A nanobody against a Streptomyces phage tail assembly protein

A glutamate on one helix of the target, a Streptomyces phage tail assembly protein, lay beneath two loops of the starting nanobody. No experimental measurements were used, so every structure and binding effect here is a computational prediction.

Target: MTFSCADAMAEVENDYKSFELETRAGKSVKLKNLLLLPDAGLKSAMTILGSLDGAKGAGDVSELMPKLRDLLVLVADDTAALKREMADWPVGMAMTVVSAWQEATELGEAQPSEG

Starting binder: EVQLLESGGGLVQAGDSLRLSCAASGRTFGIIAMGWFRQAPGKEREFVAAIRWHSGKTYYADSVKGRFTISRDNAKNTVYLQMNSLKPEDTAIYYCAALVVGLNTNPLVQGHYNYWGQGTQVTVSS

Here is the predicted structure of the unmutated complex.
Amino acid sequence: MTFSCADAMAEVENDYKSFELETRAGKSVKLKNLLLLPDAGLKSAMTILGSLDGAKGAGDVSELMPKLRDLLVLVADDTAALKREMADWPVGMAMTVVSAWQEATELGEAQPSEG
Amino acid sequence: EVQLLESGGGLVQAGDSLRLSCAASGRTFGIIAMGWFRQAPGKEREFVAAIRWHSGKTYYADSVKGRFTISRDNAKNTVYLQMNSLKPEDTAIYYCAALVVGLNTNPLVQGHYNYWGQGTQVTVSS
């Protein structure tokens, strides 16, 4: 039996759910699960997420927006549609989308021993 | 950044009900989950219940399943813990906690929560 990398990749993409974002223009943008990113993208995304941890933030809202945009661009399948959609987003909208994305893509990994 | 204020604690009899509230203020748009933890005298703080902020998915400790219900009102940035059929073993300080965007996102893990309230006392007499 030959191991098919194409078949295995398809199964991995089905197992690690992504978040679907519908833009105001009606386009569908997929925000990928972190485990679907190649190594460089994953490292970049984790660095941004680490800098966003609540108590570690800079406190300045203007510093948050570039980080949130970069994170969303890193995980999006259609970056052009995403950039058009978020061009007028306030930071609160960007943070809301990031929080919804994290919640949706991490839900399937709750462990039974978490009492 | 995020401030949490619990209310609704008190002294009740076994079998009674109480409803705890936790109002979140400040930079609340990054919240992923809210949770309740409790600490009885001389014991470590333990998980009670949690709710995912956007989906509303809930989690409960085995010791409270069927008796406690966590809910949320996102318009008020508030979570509630309805505690029914209270037992003396439920006596504790109850803490509200908020989990926000970042690397640590498991709502069942105490150490993942970034912001904590001051706690509200619940005392259940036999």
């Amino acid at each position: 039996m030959t191991f098919s990398c194409a078949d295995a990749m398809a199964e991995v993409e089905n197992d690690y759910k992504s978040f679907e974002l519908e833009t105001r223009a009606g386009k569908s943008v997929k925000l990928k699960n972190l485990l679907l990113l190649p190594d460089a993208g994953l490292k970049s995304a984790m660095t941004i997420l680490g800098s966003l941890d609540g108590a570690k933030g800079a406190g300045d809202v203007s510093e948050l927006m570039p980080k949130l945009r970069d994170l969303l661009v890193l995980v999006a399948d259609d970056t052009a549609a995403l950039k058009r959609e978020m061009a007028d987003w306030p930071v609160g909208m960007a943070m809301t989308v990031v929080s919804a994305w994290q919640e949706a893509t991490e839900l399937g990994e709750a462990q039974p021993s978490e009492g | 950044e995020v401030q949490l204020l619990e209310s609704g604690g008190g002294l009740v009899q076994a079998g009674d009900s109480l409803r705890l509230s936790c109002a979140a203020s400040g930079r609340t748009f990054g919240i992923i989950a809210m949770g309740w933890f409790r600490q009885a005298p001389g014991k470590e703080r333990e998980f009670v219940a949690a709710i995912r902020w956007h989906s509303g998915k809930t989690y409960y400790a085995d010791s409270v399943k069927g008796r406690f219900t966590i809910s949320r009102d996102n318009a008020k940035n508030t979570v509630y813990l309805q505690m029914n059929s209270l037992k003396p073993e439920d006596t504790a300080i109850y803490y509200c906690a908020a989990l926000v965007v970042g690397l640590n996102t498991n709502p069942l893990v105490q150490g993942h929560y970034n912001y904590w309230g001051q706690g509200t006392q619940v005392t259940v007499s036999s």

Numbering runs sequentially along each chain, without an antibody scheme. The glutamate was target Glu103. The binder's CDR1 and CDR2 lay along its helix, while CDR3 also reached target Met46, Leu49, Gly50 and Leu52. Each variant carried binder substitutions and was compared with the parent, the best design so far.

The first variant was I32Y+W53E+T105K. Ile32 had packed against target Ser99, Gln102 and Glu103, while Trp53 grazed Glu103 and Thr105 grazed Gln102 and Glu106. Predicted binding dropped sharply, and no reliable pose emerged. Crowding by the tyrosine or repulsion between glutamates may have contributed.

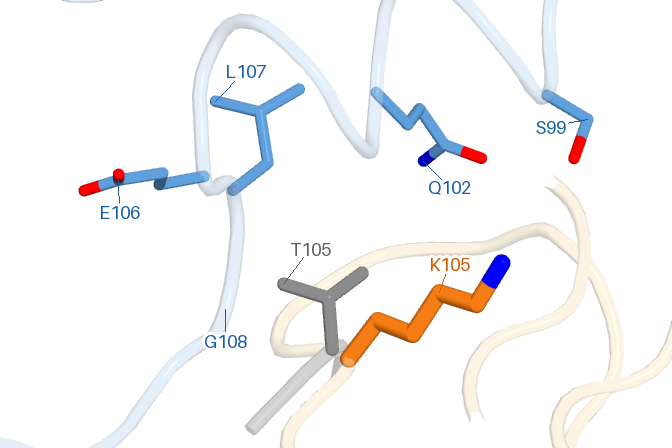
T105K near target Gln102, Glu106 and Leu107, with the old side chain gray, the new one orange and target residues blue. The close-ups each come from a single predicted structure, whose polar contacts are dashed; some don't hold up in repeat predictions, and the text doesn't count them.

In F29G+I32V+H54N, Phe29 had rested on target Gly92 and Met95, Ile32 on the central helix, and His54 had hydrogen-bonded to Ser99 and Glu103. Modelled binding went down. The pose shifted, leaving Gly29 and Val32 with glancing contacts and Asn54 against target Thr96. Shrinking three side chains together probably loosened the fit.

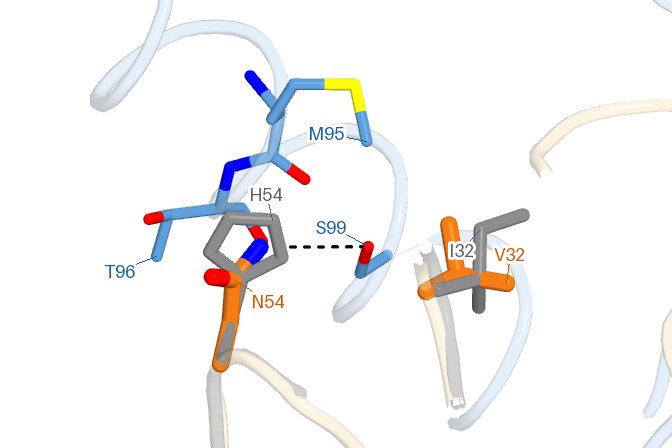
H54N and I32V near target Met95, Thr96 and Ser99, with the old binder laid onto the new pose.

K57W+L108N+Y115N replaced Lys57, which had no steady contact, Leu108, which brushed target Gln111, and Tyr115, hydrogen-bonded to the backbone of target Gly54. The change was predicted to be neutral. Trp57 brushed Gln111 and neither asparagine held a contact, suggesting that these peripheral positions contributed little. The parent was kept.

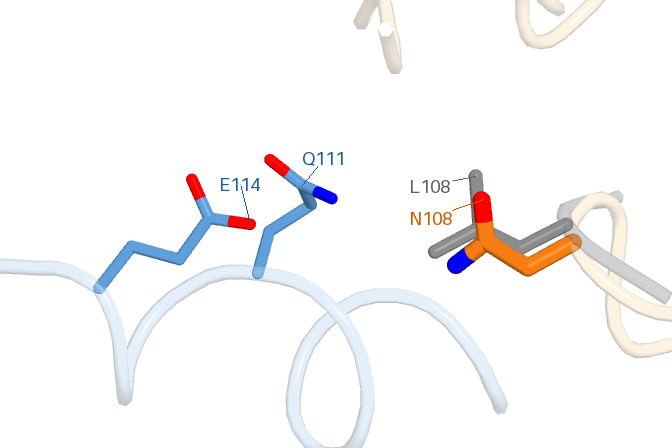
L108N beside target Gln111 and Glu114.

V101L+G102T+T105S altered CDR3, where Val101 had packed on target Leu52, Met95, Val98 and Ser99, Gly102's backbone had bonded to Gln102, and Thr105 had made light contact. Predicted affinity was compromised. The old contacts at 101 and 102 survived, and Leu101 and Ser105 added hydrogen bonds, but binder Leu103 lost target Gly50. Extra bulk may have displaced the loop.

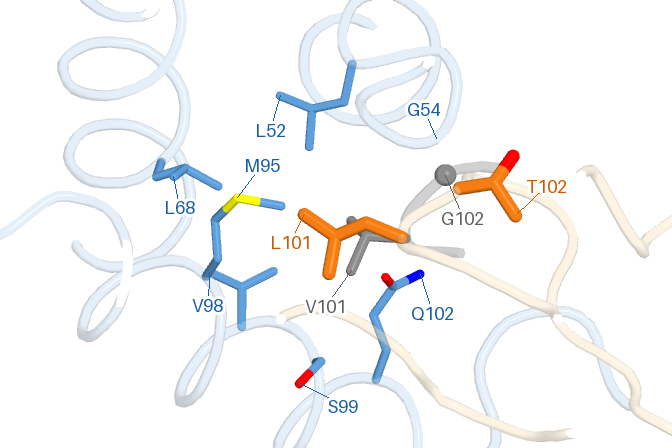
V101L and G102T among target Leu52, Met95, Val98, Ser99 and Gln102.

Next came G30F+R52L+T105I. Gly30 had barely reached target Met95 and Ser99, Arg52 had lain against Glu103 and Leu107, and Thr105 had grazed Gln102 and Glu106. Computed binding rose, and this variant became the parent. Phe30 packed on target Leu64, Leu68 and Met95, binder Leu52 kept the arginine's partners, and Ile105 covered Gln102, Glu106 and Leu107. Binder Trp53 gained a backbone hydrogen bond to Glu103. Burying more nonpolar surface probably helped, since even glutamate and glutamine offer hydrocarbon stems to pack against.

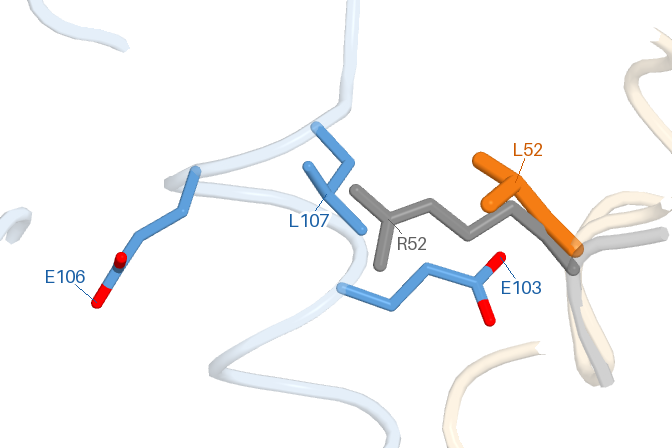
R52L beside target Glu103, Glu106 and Leu107.

F29I+F30Y+I32L reworked CDR1. Phe29 had touched target Gly92 and Met95, with a backbone bond to Ser99, Phe30 had met Leu64, Leu68 and Met95, and Ile32 had reached Glu103. Expected binding went down. Ile29 kept only Met95, Tyr30 lost Leu68, and Leu32 lost Glu103. Side chains of similar chemistry but different shape apparently fitted less well.

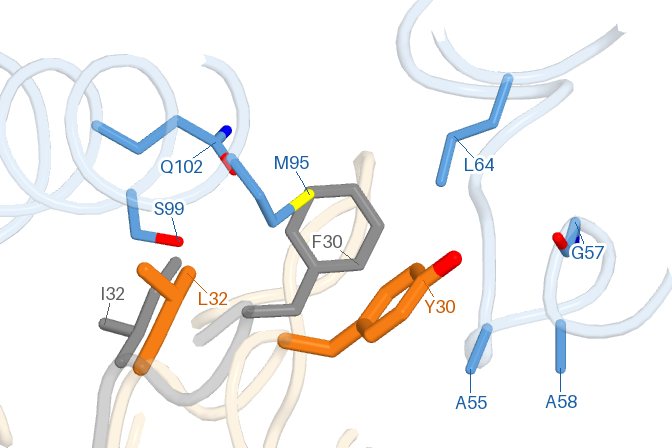
F30Y and I32L near target Leu64, Met95, Ser99 and Gln102.

F29G+F30L+L103I changed the same two phenylalanines, both resting on target Met95, along with Leu103, which had packed on target Met46, Leu49 and Gly50. The combination was predicted to be beneficial and became the parent. Gly29 kept the backbone bond to Ser99, Leu30 packed on Met95 alone, and Ile103 retained all the leucine's partners. The reduced contacts did not explain the gain.

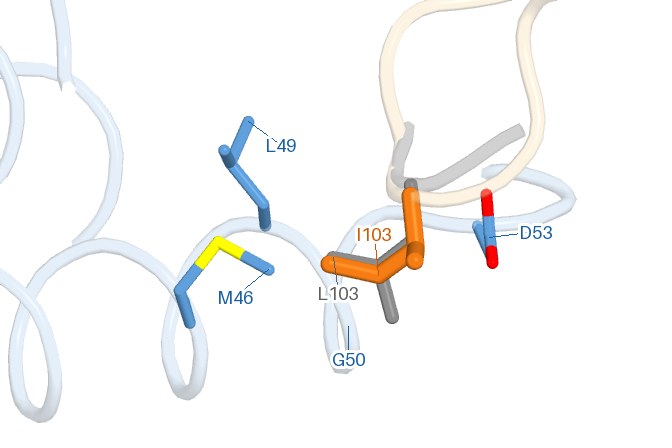
L103I against target Met46, Leu49 and Gly50.

Before R27K+T58F+Y59F, Arg27 had packed on target Ala58 and bonded to its backbone, while Thr58 and Tyr59 skimmed Glu114 and Leu107, respectively. Modelled affinity was essentially unaltered, and the parent stayed. Lys27 bonded to the backbone of target Gly59, and both phenylalanines made only light contact. Either flexible, basic side chain seemed adequate beside this loop.

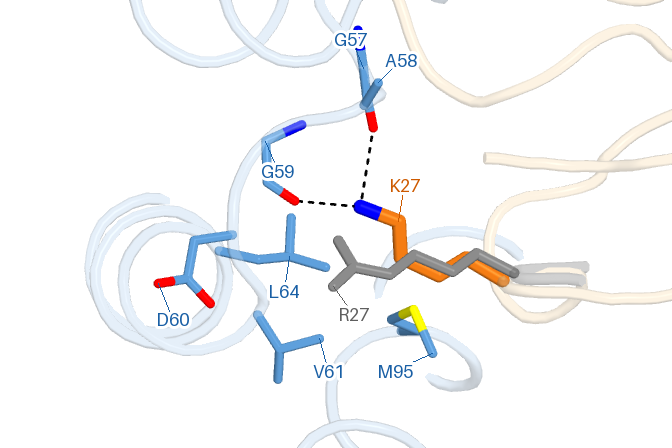
R27K beside target Ala58, Gly59 and Asp60.

In L52V+N104L+I105K, binder Leu52 and Ile105 had shared target Leu107, while Asn104 had no steady partner. Predicted binding dropped steeply. Val52 kept its contacts, Leu104 grazed target Glu106, and Lys105 formed a salt bridge with Asp53, but the packing at 105 vanished and binder His54 and Ser55 each lost a hydrogen bond. An exposed ion pair was probably poor compensation.

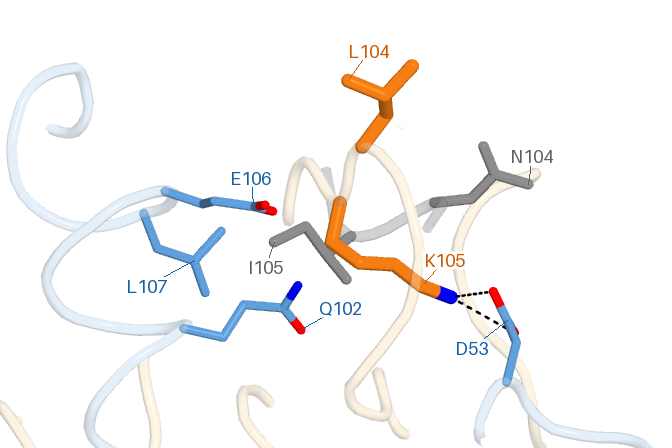
I105K and N104L near target Asp53, Gln102, Glu106 and Leu107.

R27Y+G29F+K57T replaced Arg27, bonded to target Ala58, Gly29, whose backbone held Ser99, and Lys57, which lay on Gln111. Computed binding went down. Tyr27 packed on target Ala58, Val61 and Met95 without a hydrogen bond, Phe29 regained Gly92 and Met95, and Thr57 lost contact. Added aromatic packing was not enough, perhaps because polar contacts were lost.

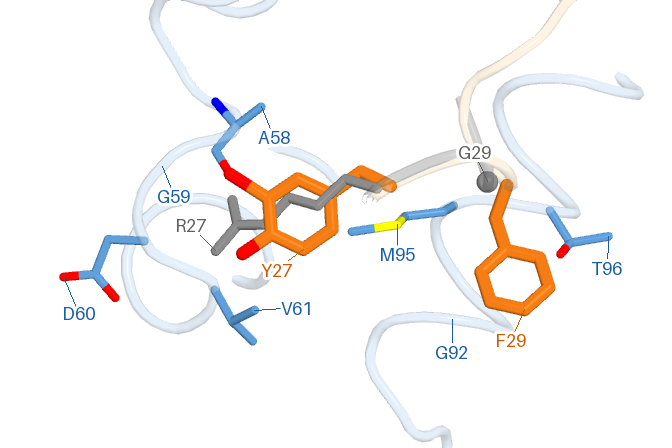
R27Y and G29F near target Ala58, Val61, Gly92 and Met95.

L30G+L52Y+I105R exchanged three aliphatic residues: Leu30 on target Met95, Leu52 on Glu103 and Leu107, and Ile105 on Gln102, Glu106 and Leu107. The change was predicted to be strongly detrimental. Gly30 barely reached Met95. Tyr52 and Arg105 made new hydrogen bonds, but both left target Leu107, as did binder Pro107. Uncovering that leucine was a likely cost.

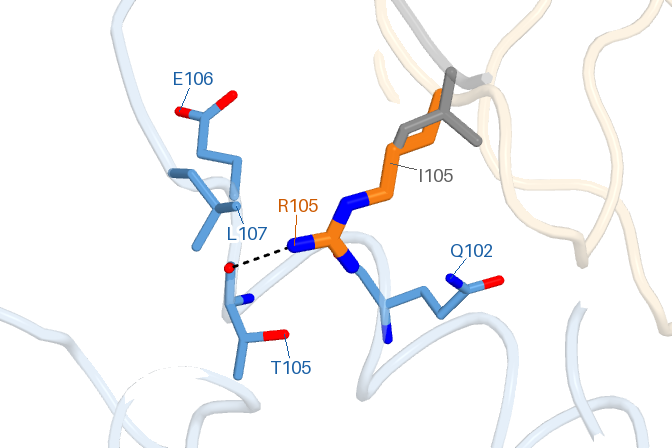
I105R near target Gln102, Thr105, Glu106 and Leu107.

For S55H+I105Q+N114L, Ser55 had bonded to target Glu103 through both side chain and backbone, Ile105 had covered the helix end, and Asn114 had touched Gly54. Expected affinity was compromised. His55 lost the side-chain bond, Gln105 only brushed target Gln102 and Leu107, and Leu114 stayed on Gly54. Either the lost bond or the thinner packing could account for this.

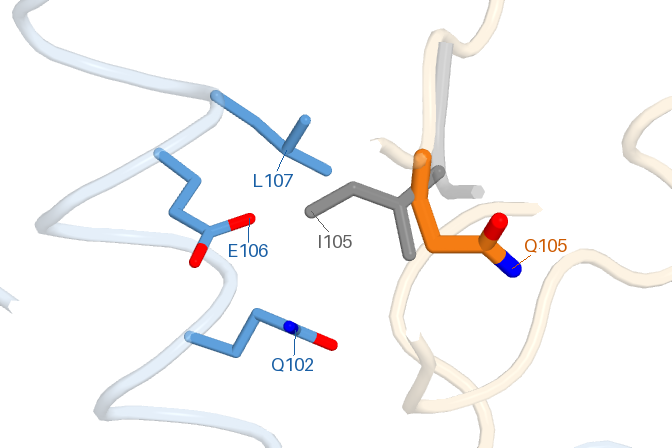
I105Q beside target Gln102, Glu106 and Leu107.

G102D+P107G+L108F replaced Gly102, bonded to target Gln102, Pro107, packed on target Leu107, and Leu108, which skimmed Glu114. Modelled binding dropped greatly, with no dependable pose. Glycine permits unusual backbone angles and proline restricts them, so replacing both may have reshaped CDR3.

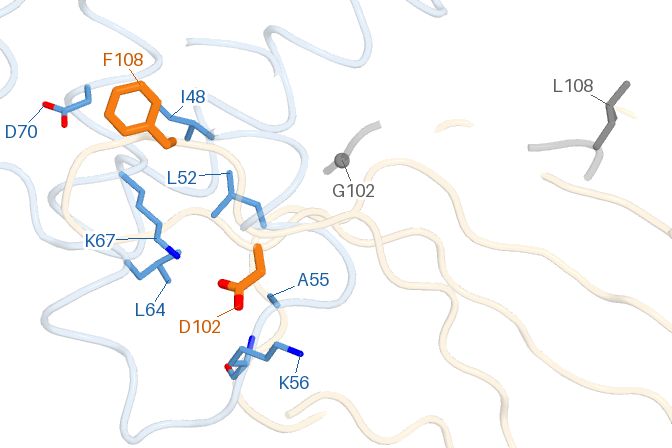
L108F and G102D, with the variant laid onto the parent's pose, and target Ile48, Leu52, Lys56, Leu64 and Lys67 drawn.

In L30F+S55R+G102Y, the outgoing Leu30, Ser55 and Gly102 had held target Met95, Glu103 and Gln102, respectively. Predicted binding went far down, and the binder could not be placed confidently. Phe30 had been tolerated earlier, so the large residues at 55 and 102 were likelier causes.

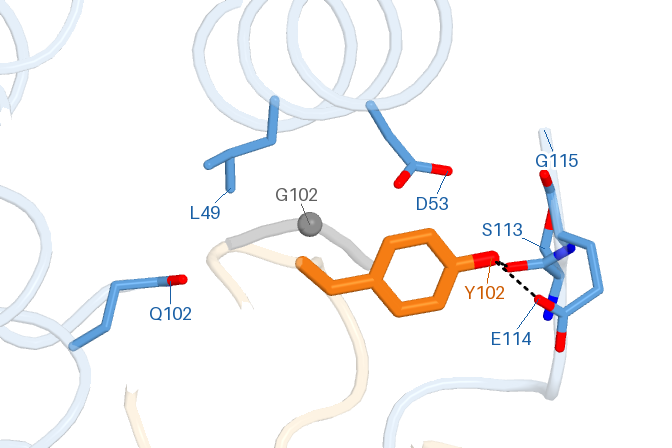
G102Y with target Leu49, Asp53, Gln102 and Glu114.

H54Y+K57Y+V101H changed His54, bonded to target Ser99, Ala100 and Glu103, Lys57, resting on Gln111, and Val101, set against Leu52, Val98 and Ser99. The combination was computed to be highly detrimental and gave no trustworthy pose. It plausibly disrupted both the hydrogen-bond network and a largely nonpolar contact.

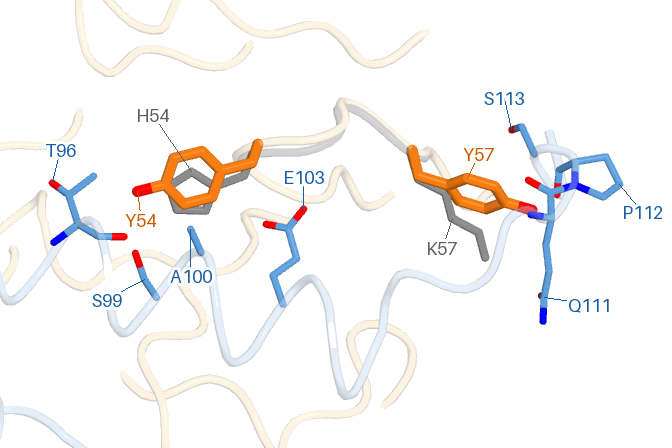
H54Y and K57Y near target Ser99, Ala100, Glu103 and Gln111, with the variant laid onto the parent's pose.

Before I32T+L52F+L108A, binder Ile32 and Leu52 had both packed on target Glu103, and Leu108 had grazed Glu114. Predicted affinity was severely compromised. Thr32 made only glancing contact, Phe52 lost target Leu107, and Ala108 touched nothing steadily. Binder Trp53 and His54 each lost a hydrogen bond, suggesting that aliphatic packing had helped position CDR2.

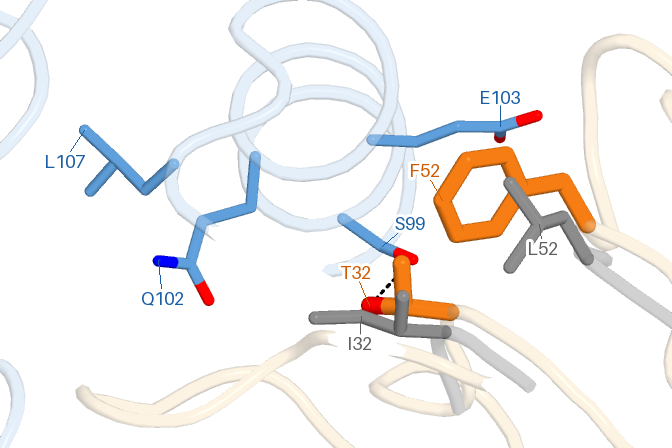
I32T and L52F near target Ser99, Gln102, Glu103 and Leu107.

I32Y+W53H+T58N replaced Ile32 on the central helix, Trp53, whose backbone bonded to target Glu103, and Thr58, which skimmed Glu114. Expected binding dropped sharply. His53 kept the bond and Asn58 had no steady contact. Tyr32 lost target Ser99, while binder Leu52 and Ile105 both lost Leu107, as though the ring had pushed its neighbors away.

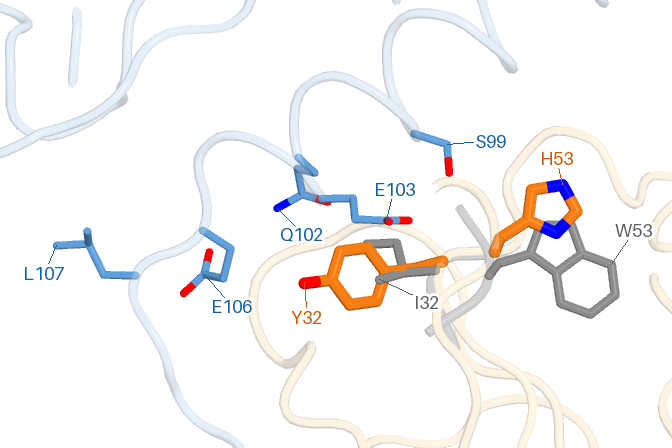
I32Y and W53H near target Ser99, Gln102, Glu103 and Leu107.

In R27G+L30E+K57R, Arg27 had held target Ala58, Leu30 had packed on Met95, and Lys57 had touched Gln111. Computed binding went down greatly, and the pose was uncertain. Removing the arginine and placing a charge beside a nonpolar patch were both plausible causes.

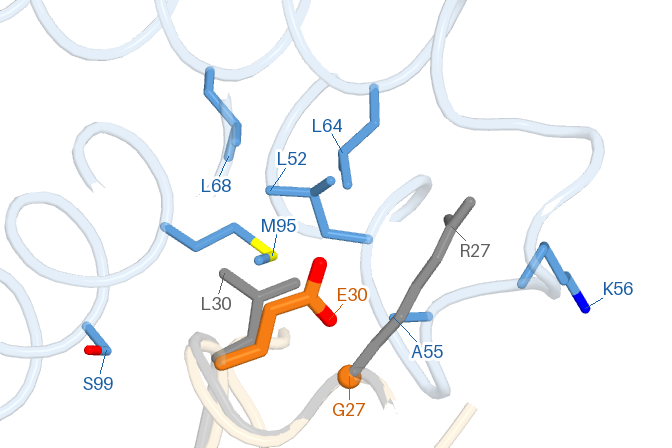
R27G and L30E near target Leu52, Leu64, Leu68 and Met95, with the variant laid onto the parent's pose.

The best design was the seventh variant, which differed from the start by F29G+G30L+R52L+L103I+T105I. It was predicted to bind far better than the starting nanobody, with a confidently modelled interface.

Final binder: EVQLLESGGGLVQAGDSLRLSCAASGRTGLIIAMGWFRQAPGKEREFVAAILWHSGKTYYADSVKGRFTISRDNAKNTVYLQMNSLKPEDTAIYYCAALVVGININPLVQGHYNYWGQGTQVTVSS

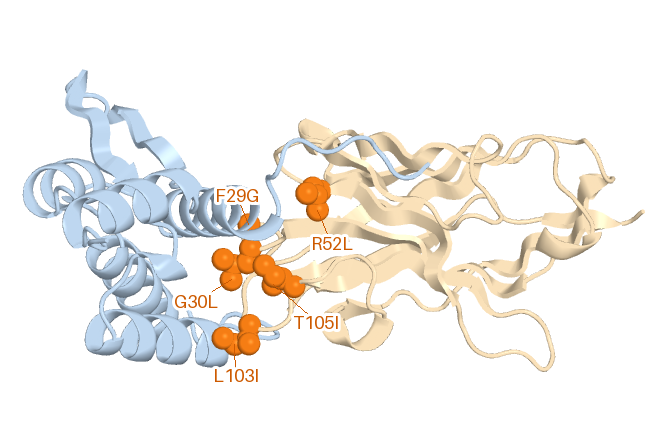
The final complex, with the target pale blue, the binder pale orange and side chains that differ from the start as orange spheres.

Because substitutions always came in groups, the lessons for single positions remain inferences. The predictions favored medium-sized aliphatic side chains along the target helix from Met95 to Leu107: binder Leu30 on Met95, Ile32 on Ser99, Gln102 and Glu103, and Leu52 and Ile105, supported by Pro107, on target Leu107. They also favored binder Val101 against target Leu52 and Val98, and Ile103 against Met46, Leu49 and Gly50.

The favored polar contacts centered on target Glu103, held by binder Ser55 and the backbones of Trp53 and His54, with His54 also bonding to Ser99 and Ala100. Binder Gly29 and Gly102 supplied backbone bonds, and arginine or lysine suited position 27, while 58, 59, 108 and 115 appeared more tolerant. The predictions argued against aromatic rings at 32 or 52, polar or charged residues at 105, any of the side chains tried at 102, and giving up close packing for a new hydrogen bond or salt bridge.